# Fitting a nanobody to the copper chaperone PCu(A)C

How do you grip a surface that mixes greasy, flexible methionines with charged side chains? This site on the copper chaperone PCu(A)C from Gemmatimonadota sets methionine-rich strands beside arginine-bearing loops, so a binder has to cover nonpolar surface while accommodating groups that prefer water.

Target sequence: MAFLLAVAALPLGAQAPAVTAVTAVTARDAFTFETPAGRKVTAVFAILENRGPAPRAVVGGATAVADTLELHEMKRGGGMMQMSPVPSIDIPAGGAVALRPGGLHLMLFGVRQPLVAGDTITVTLTLDDGTRLPIAAEVRKRQGMMR

Starting nanobody: EVQLVESGGGLVQPGGSLRLSCAASGRISDFNAVAWYRQAPGKGRELVAGITFDDFTGYADSVKGRFTISRDNAKNTLYLQMNSLRPEDTAVYYCAAINGDNYRFDVSKPSSLDYWGQGTLVTVSS

Folding the sequences together gives this model.
């Protein structure tokens, strides 16, 4: 931790509690699908929870396993299956947002090495306050659609 | 070169069922989306159903509840199960796909589809 005692001795314009804001947003149930053919597109899903009093938003991210991470949304309705980027994903104060197939998700482009089921990858999200949120995502086998 | 080959079309009575198949020469799991389109005589191609790389499905209003899209990644095949067929379902049915490096797309727009099959004819007679 900061060795400096100045934290307790800042009467003039006390610093915002930036460190405590970092722990307010967490992720759970994070996963992605395997990519056996090398450079592939895949999506990362998770539940993002915000226990803090301020709303937050994901504004970007990166991962060592892919060239690019984008925030995306799948839409229905008149467009019937339109995938497009979004500038941010809101996480309500005291609430959560689900990143799920058919909705909001994190797209990985240019996957550099095959993602193998059973492995874990790290995706680091950037929040609107500059905070970095590392997420451990399980690589799962893709379930075929059985109808 | 990617090739898509449809099969399973034919003549069927109203109320009947058919299952269309689309075999891909490449790995079907490598496409960002695959879809069935149809073209009735004298009309343009219209989207029937689509399925994305993350298994999200969508259907045209005219076929909801009657048609089911699915894929089998191990068999490299896309399917369209068509039930409760009507004369207005008569058309050439096309399999189409969006390339794996095309990540901004709208499956309902034919210009978003990178690959097309030759089609299979479905005739619902009445």
């Amino acid at each position: 931790m900061a060795f400096l005692l100045a934290v307790a001795a800042l009467p003039l314009g006390a610093q915002a509690p930036a460190v405590t804001a970092v722990t307010a947003v967490t992720a759970r149930d994070a996963f992605t699908f395997e990519t056996p053919a090398g450079r592939k597109v895949t999506a990362v899903f998770a539940i993002l929870e915000n226990r803090g009093p301020a709303p937050r938003a994901v504004v970007g991210g990166a991962t060592a396993v892919a060239d690019t991470l984008e925030l995306h949304e799948m839409k229905r309705g008149g467009g019937m299956m339109q995938m497009s980027p979004v500038p941010s994903i809101d996480i309500p104060a005291g609430g959560a947002v689900a990143l799920r197939p058919g909705g909001l998700h994190l797209m990985l482009f240019g996957v550099r090495q095959p993602l193998v089921a059973g492995d874990t990858i790290t995706v680091t999200l950037t929040l609107d306050d500059g905070t970095r949120l590392p997420i451990a995502a399980e690589v799962r086998k893709r379930q075929g659609m059985m109808r | 070169e990617v090739q898509l080959v449809e099969s399973g079309g034919g003549l069927v009575q109203p109320g009947g069922s058919l299952r269309l198949s689309c075999a891909a020469s490449g790995r079907i799991s490598d496409f960002n989306a695959v879809a069935w389109y149809r073209q009735a005589p004298g009309k343009g191609r219209e989207l029937v159903a689509g399925i994305t790389f993350d298994d999200f499905t969508g259907y045209a209003d005219s076929v909801k509840g009657r048609f089911t899209i699915s894929r089998d990644n191990a068999k490299n095949t896309l399917y369209l199960q068509m039930n409760s067929l009507r004369p207005e379902d008569t058309a050439v049915y096309y399999c189409a796909a969006i390339n794996g490096d095309n990540y901004r797309f709208d499956v309902s727009k034919p210009s978003s589809l990178d690959y097309w099959g030759q089609g299979t004819l479905v005739t619902v007679s009445s």

All structures and outcomes here are computed, and none has been confirmed by experiment. Residues are numbered sequentially along each chain, without an antibody numbering scheme.

At the start, the binder's CDR2 loop rests F53 and F56 on the target, while F105 and V107 in CDR3 form backbone hydrogen bonds with target M83 and M81. Each step changes the best design so far, the current lead, and is judged against it.

## Step 1: D54→F

True or false: with D54→F, the nanobody is expected to bind less well than the starting design.

Prediction: False; it binds better.

In CDR2, D54 only grazes the target. Phenylalanine settles against target F33, A43, F45, M83, P101 and H105, a largely nonpolar patch that probably suits a ring better than a carboxylate. Binder T52 and F53 each give up a contact, while Y103 gains one with target V41. This becomes the current lead.

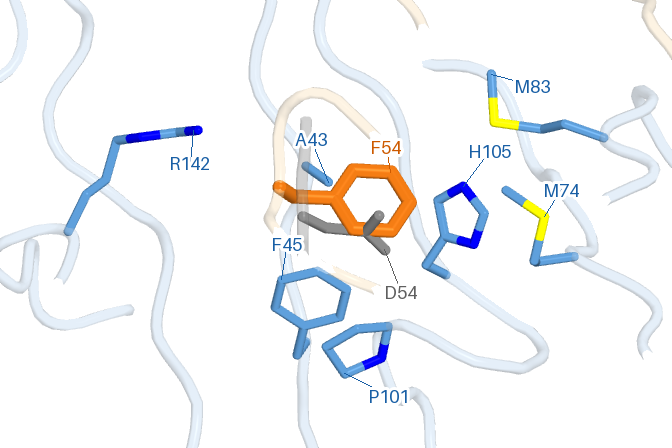
D54→F, with the old side chain in gray, the new one in orange and target residues including A43, F45 and M83 in blue. Throughout, dashed lines are the polar contacts of just the one model drawn; the text follows the consensus of the predictions, so the two can differ.

## Step 2: D55→G

Is the D55→G variant predicted to bind more strongly?

Prediction: No, it appears to bind more weakly.

Binder D55 merely brushes target R142 and Q143, and glycine just reaches target M146, so the contacts explain little. Added CDR2 flexibility or the loss of a negative charge near arginine could be responsible. D55 stays.

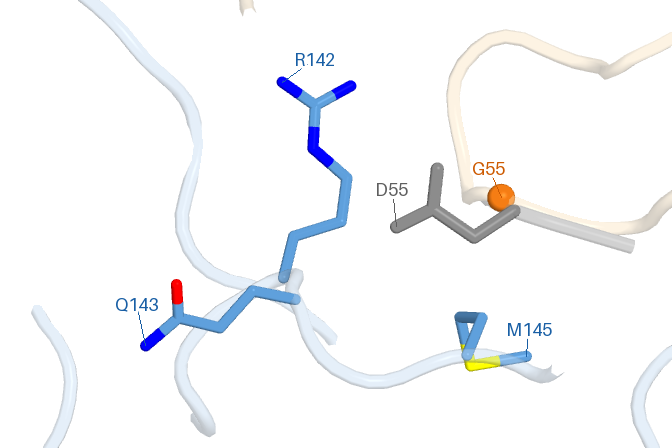
D55→G beside target R142, Q143 and M145.

## Step 3: F53→W and V107→W

Which direction does the modelled affinity move with F53→W and V107→W?

Prediction: Sharply downward.

In the current lead, F53 lies against target R39, V41 and M107, and binder V107 pairs with target M81. With both tryptophans, no reliable binding arrangement emerges. Either could be too bulky, and neither is kept.

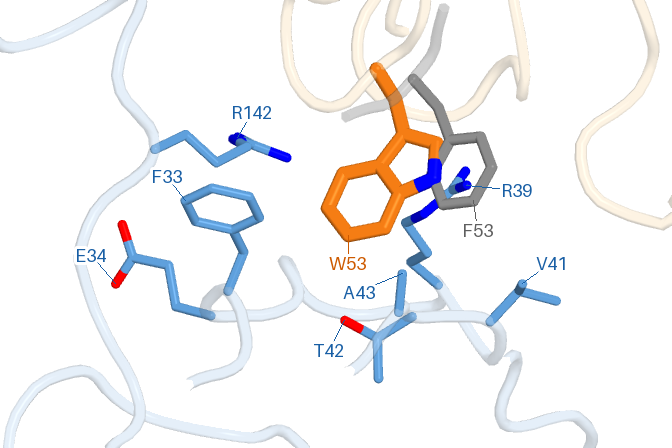
F53→W among target R39, V41, T42 and R142.

## Step 4: N32→D

How is computed binding affected by N32→D?

Prediction: Negatively.

In CDR1, a hydrogen bond to target R39 becomes a salt bridge, while binder Y103 loses its contact with target V41. Pairing charges means stripping away some of their water, and the bridge may not repay that cost here. The current lead stands.

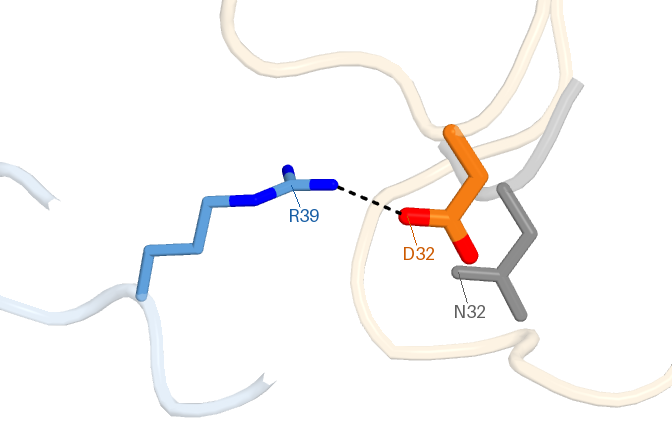
N32→D next to target R39.

## Step 5: N32→Y and F54→L

True or false: N32→Y with F54→L weakens predicted binding.

Prediction: True, and by a wide margin.

The changes replace the asparagine that bonds to target R39 and the ring that covers the patch around target F45. The variant cannot be placed on the target with confidence and is dropped. Crowding by tyrosine and poorer coverage by leucine are both plausible causes.

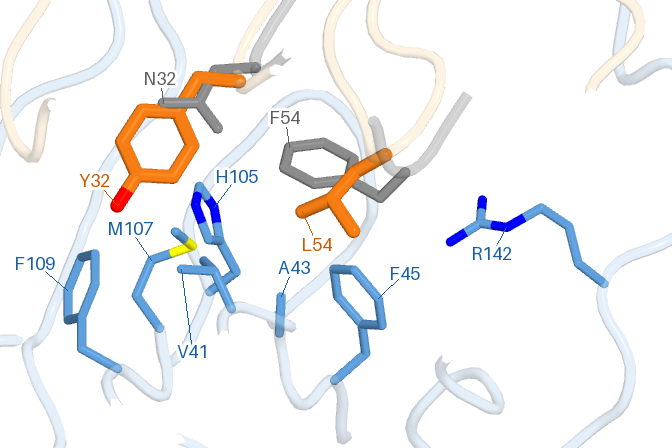
F54→L and N32→Y, with target V41, A43, F45 and M107.

## Step 6: G50→Y and D106→S

Is the variant with G50→Y and D106→S expected to bind more tightly?

Prediction: No, it appears far weaker.

Binder G50 barely reaches target M81, and binder D106 leans on target Q82. The variant has no dependable pose and is discarded. A tyrosine may not fit where glycine sat, though the serine could also contribute.

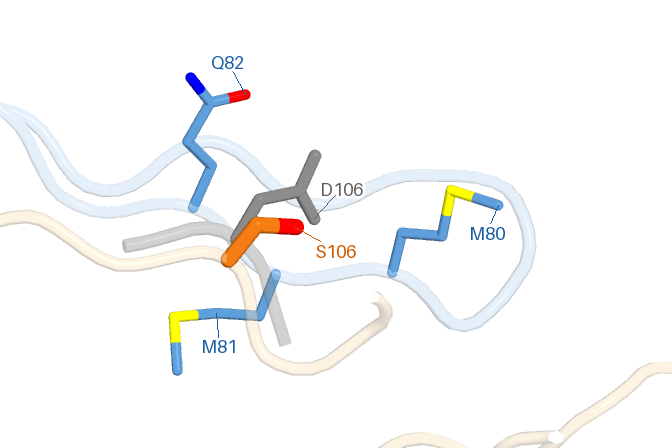
D106→S alongside target M80, M81 and Q82.

## Step 7: D55→G and Y103→D

Which way do D55→G and Y103→D move the predicted affinity?

Prediction: Downward.

In CDR3, Y103 hydrogen-bonds to target R39 and touches V41, M83, M107 and F109. Aspartate retains only F109, while binder G55 remains peripheral. The nanobody shifts, and its R27, F53 and F54 lose contacts, although F105 gains one. Since D55→G is unfavorable alone, the aspartate's share is unclear. Both are left behind.

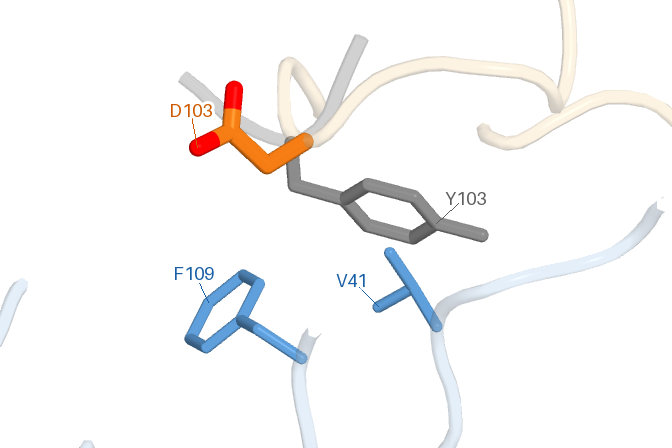
Y103→D near target V41 and F109, with the old binder laid onto the new pose.

## Step 8: F53→K

What does F53→K do to modelled binding?

Prediction: It harms it severely.

Binder F53 spreads over target R39, V41 and M107 and makes a backbone hydrogen bond with R142. Lysine yields no convincing complex, perhaps because it removes the ring and brings a positive charge between two target arginines. F53 stays.

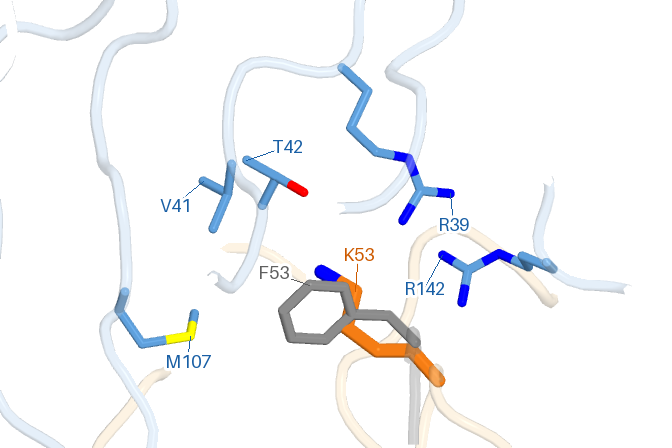
F53→K amid target R39, V41, M107 and R142.

## Step 9: S29→F and F54→D

True or false: with S29→F and F54→D, predicted binding falls below that of the current lead.

Prediction: True, it binds less well.

In CDR1, F29 turns a glancing contact with target P36 into real packing. Aspartate at binder position 54, however, holds only target F33 and F45. Contacts gained by binder T52, F53 and S108 apparently fail to make up for the missing ring, and the pair is rejected.

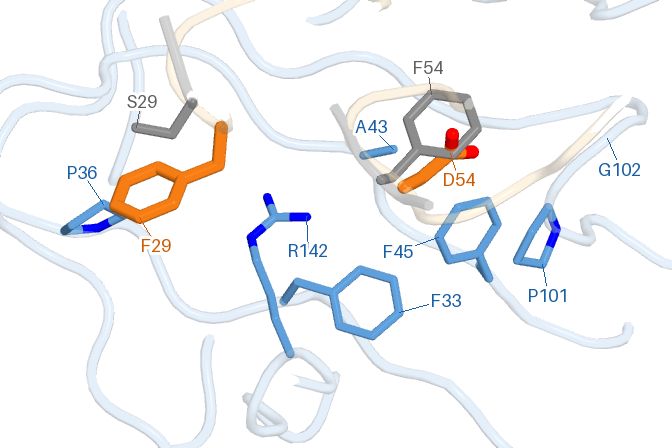
F54→D and S29→F, with target F33, P36, A43 and F45.

## Step 10: S29→D and R104→K

Are S29→D and R104→K predicted to strengthen binding?

Prediction: No, it appears comparable.

Binder position 29 still skims target P36 and R39, and lysine rests on target S84 just as arginine does, with the same charge. The similar contacts fit the similar result, and the current lead is unchanged.

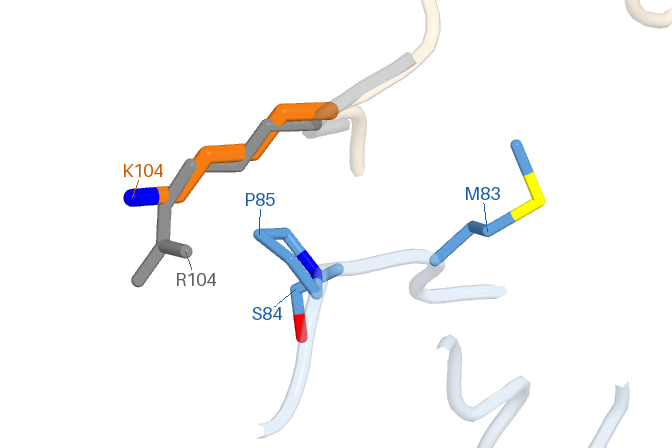
R104→K beside target M83, S84 and P85.

## Step 11: N32→D and F53→Y

Where does the computed affinity go with N32→D and F53→Y?

Prediction: Upward.

Binder D32 again forms a salt bridge with target R39. Y53 keeps the R39 packing and the backbone bond to target R142, and trades target V41 and M107 for packing and another hydrogen bond with R142. Binder S29 also bonds to R142, binder F54 swaps target M83 for T42, and binder R27 releases target A37.

Because N32→D alone is unfavorable, tyrosine seems to make the difference, at least alongside D32. Its hydroxyl may suit this polar edge. Both changes enter the current lead.

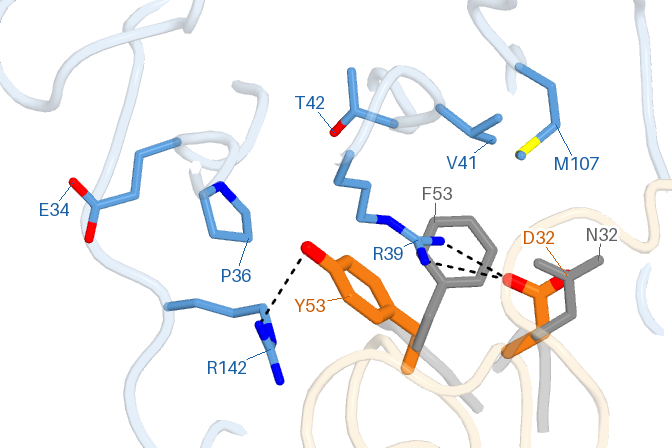
F53→Y and N32→D, with target R39, V41, M107 and R142.

## Step 12: Y53→F and F54→I

How does predicted binding respond to Y53→F and F54→I?

Prediction: Very negatively.

Binder F53 returns to target V41 and M107 but loses the extra hydrogen bond to R142. Where binder F54 spans target F33, T42, A43, F45 and M107, isoleucine reaches only A43, and the pose shifts. Both losses probably matter, and neither change is kept.

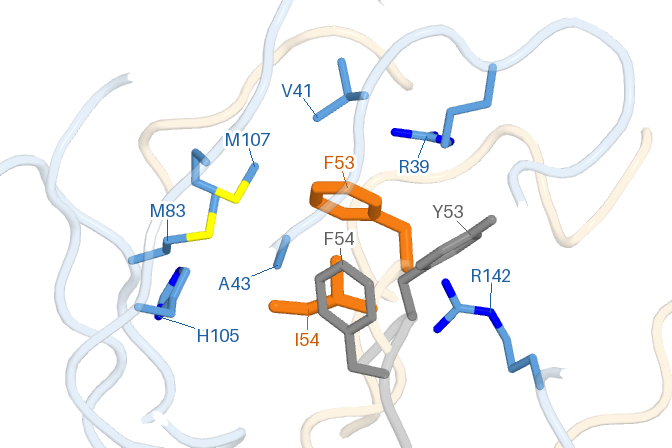
F54→I and Y53→F among target R39, A43, M107 and R142.

## Step 13: F54→D and G100→S

True or false: F54→D with G100→S is expected to loosen the nanobody's hold.

Prediction: True, drastically.

Binder G100, in CDR3, only brushes target R39, whereas F54 covers the nonpolar patch. The variant finds no trustworthy pose and is dropped. Losing the ring is a likely factor, but earlier designs with D54 do dock, so the serine or the changed neighbors may add to the damage.

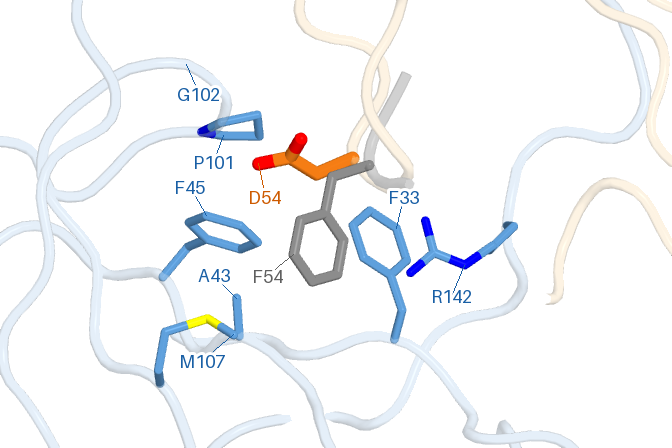
F54→D facing target F33, A43, F45 and M107.

## Step 14: D55→G and R104→F

Does the variant with D55→G and R104→F have stronger predicted binding?

Prediction: No, it looks much weaker.

In the current lead, R104 forms a salt bridge with target E70. Phenylalanine lies on target S84 and P85 instead, and binder G55 makes no lasting contact. Losing the charge pair may compound the known cost of the glycine. The current lead holds.

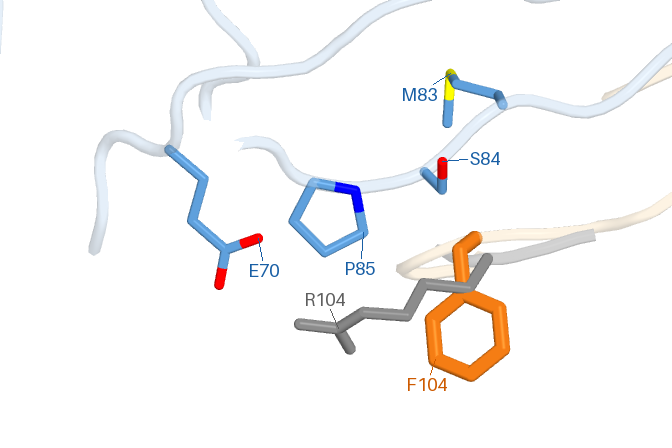
R104→F near target E70, S84 and P85.

## Step 15: R104→K and V107→I

In which direction do R104→K and V107→I push the modelled affinity?

Prediction: Neither; it stays about level.

Isoleucine preserves valine's packing and backbone hydrogen bond with target M81. Lysine loses the salt bridge to target E70 and finds no stable partner, suggesting that this particular bridge is dispensable, at least when the positive charge remains. Neither change is adopted.

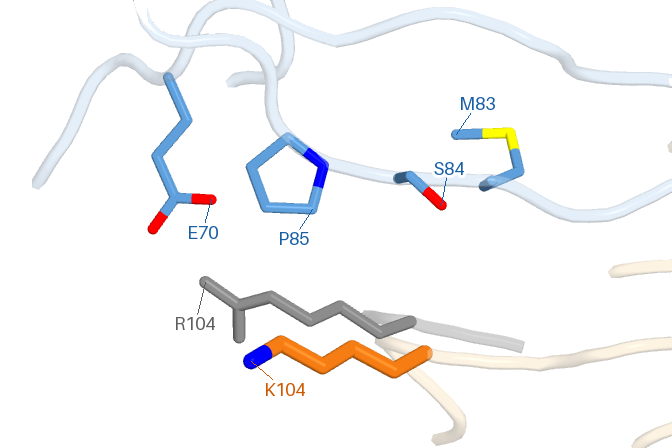
R104→K with target E70, M83, S84 and P85.

## Step 16: D30→Q

How is expected binding affected by D30→Q?

Prediction: It isn't, really.

Both versions of this CDR1 residue make a backbone hydrogen bond with target R39, which probably depends little on the binder's side chain. D30 stays.

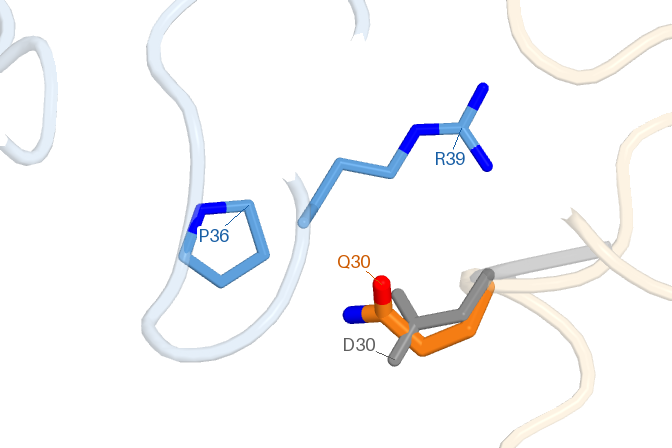
D30→Q beside target P36 and R39.

## Step 17: F54→R

True or false: with F54→R, the modelled nanobody no longer binds as well as the current lead.

Prediction: True, it binds far less well.

Arginine replaces the ring lying on target F33, T42, A43, F45 and M107, and no credible docking remains. Together with the aspartate results, this suggests that the patch disfavors charge of either sign. F54 is retained.

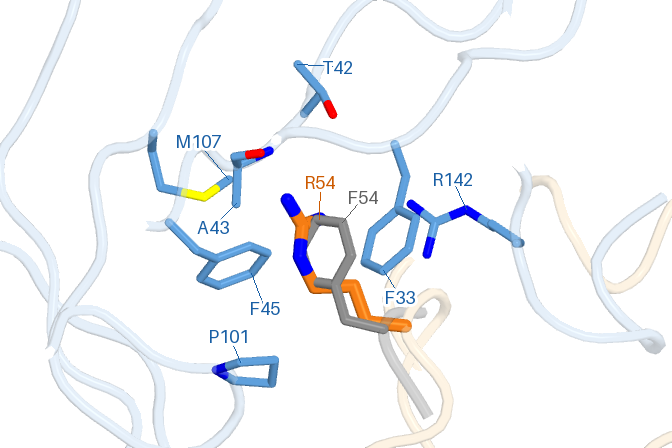
F54→R against target F33, T42, A43, F45 and M107.

## Step 18: Y103→R

Is the Y103→R variant predicted to hold the target more firmly?

Prediction: Yes, it appears to bind more strongly.

In the current lead, Y103 rests only on target F109. Arginine keeps that contact and adds packing and a salt bridge with target E70, plausibly because it combines a hydrocarbon stem with a charged tip. Binder R27 regains target A37 and binder R104 meets target S84, while binder S29 and F54 let go of target R142 and F33, respectively. The change is kept.

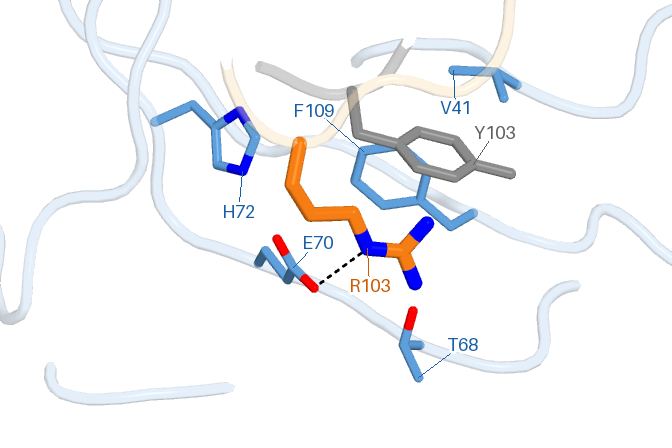
Y103→R among target V41, E70, H72 and F109.

## The design with N32→D, F53→Y, D54→F and Y103→R

The overall best design carries these four changes. Its interface is modelled with confidence, and it is predicted to bind far better than the starting nanobody.

Final sequence: EVQLVESGGGLVQPGGSLRLSCAASGRISDFDAVAWYRQAPGKGRELVAGITYFDFTGYADSVKGRFTISRDNAKNTLYLQMNSLRPEDTAVYYCAAINGDNRRFDVSKPSSLDYWGQGTLVTVSS

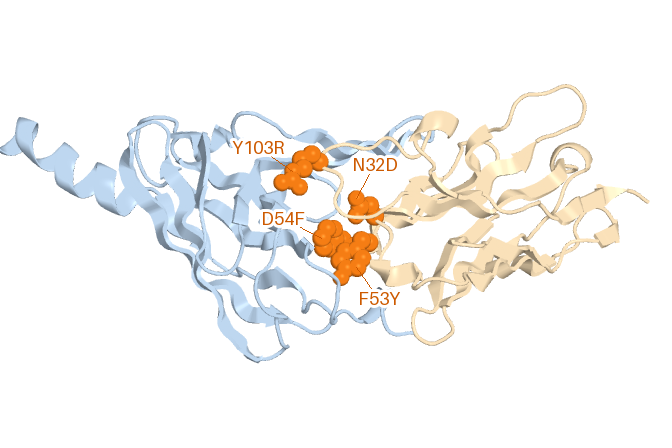
The final complex, with the target in pale blue, the binder in pale orange and side chains that differ from the start as orange spheres.

## What this target wants from a binder

The predictions favor two neighboring aromatic residues in CDR2. Phenylalanine at 54 covers target T42, A43 and M107, while tyrosine at 53 lies against target R39 and R142. Binder D32 pairs with target R39, but appears in an improved design only together with that tyrosine.

In CDR3, they favor arginine at 103, which reaches both target F109 and E70. Binder F105 and V107 supply backbone hydrogen bonds to the target strand bearing M83 and M81, and CDR2's F56 covers target M74 and M81, although F56 and F105 are never varied. Binder positions 29, 30, 104 and 107 tolerate the modest substitutions tried.

The predictions argue against charge at 54, lysine at 53 and glycine at 55. Designs with aliphatic residues at 54, aspartate at 103, phenylalanine at 104, tyrosine at 32 or 50, or tryptophans at 53 and 107 also fare poorly, though those changes come in pairs and cannot be blamed individually.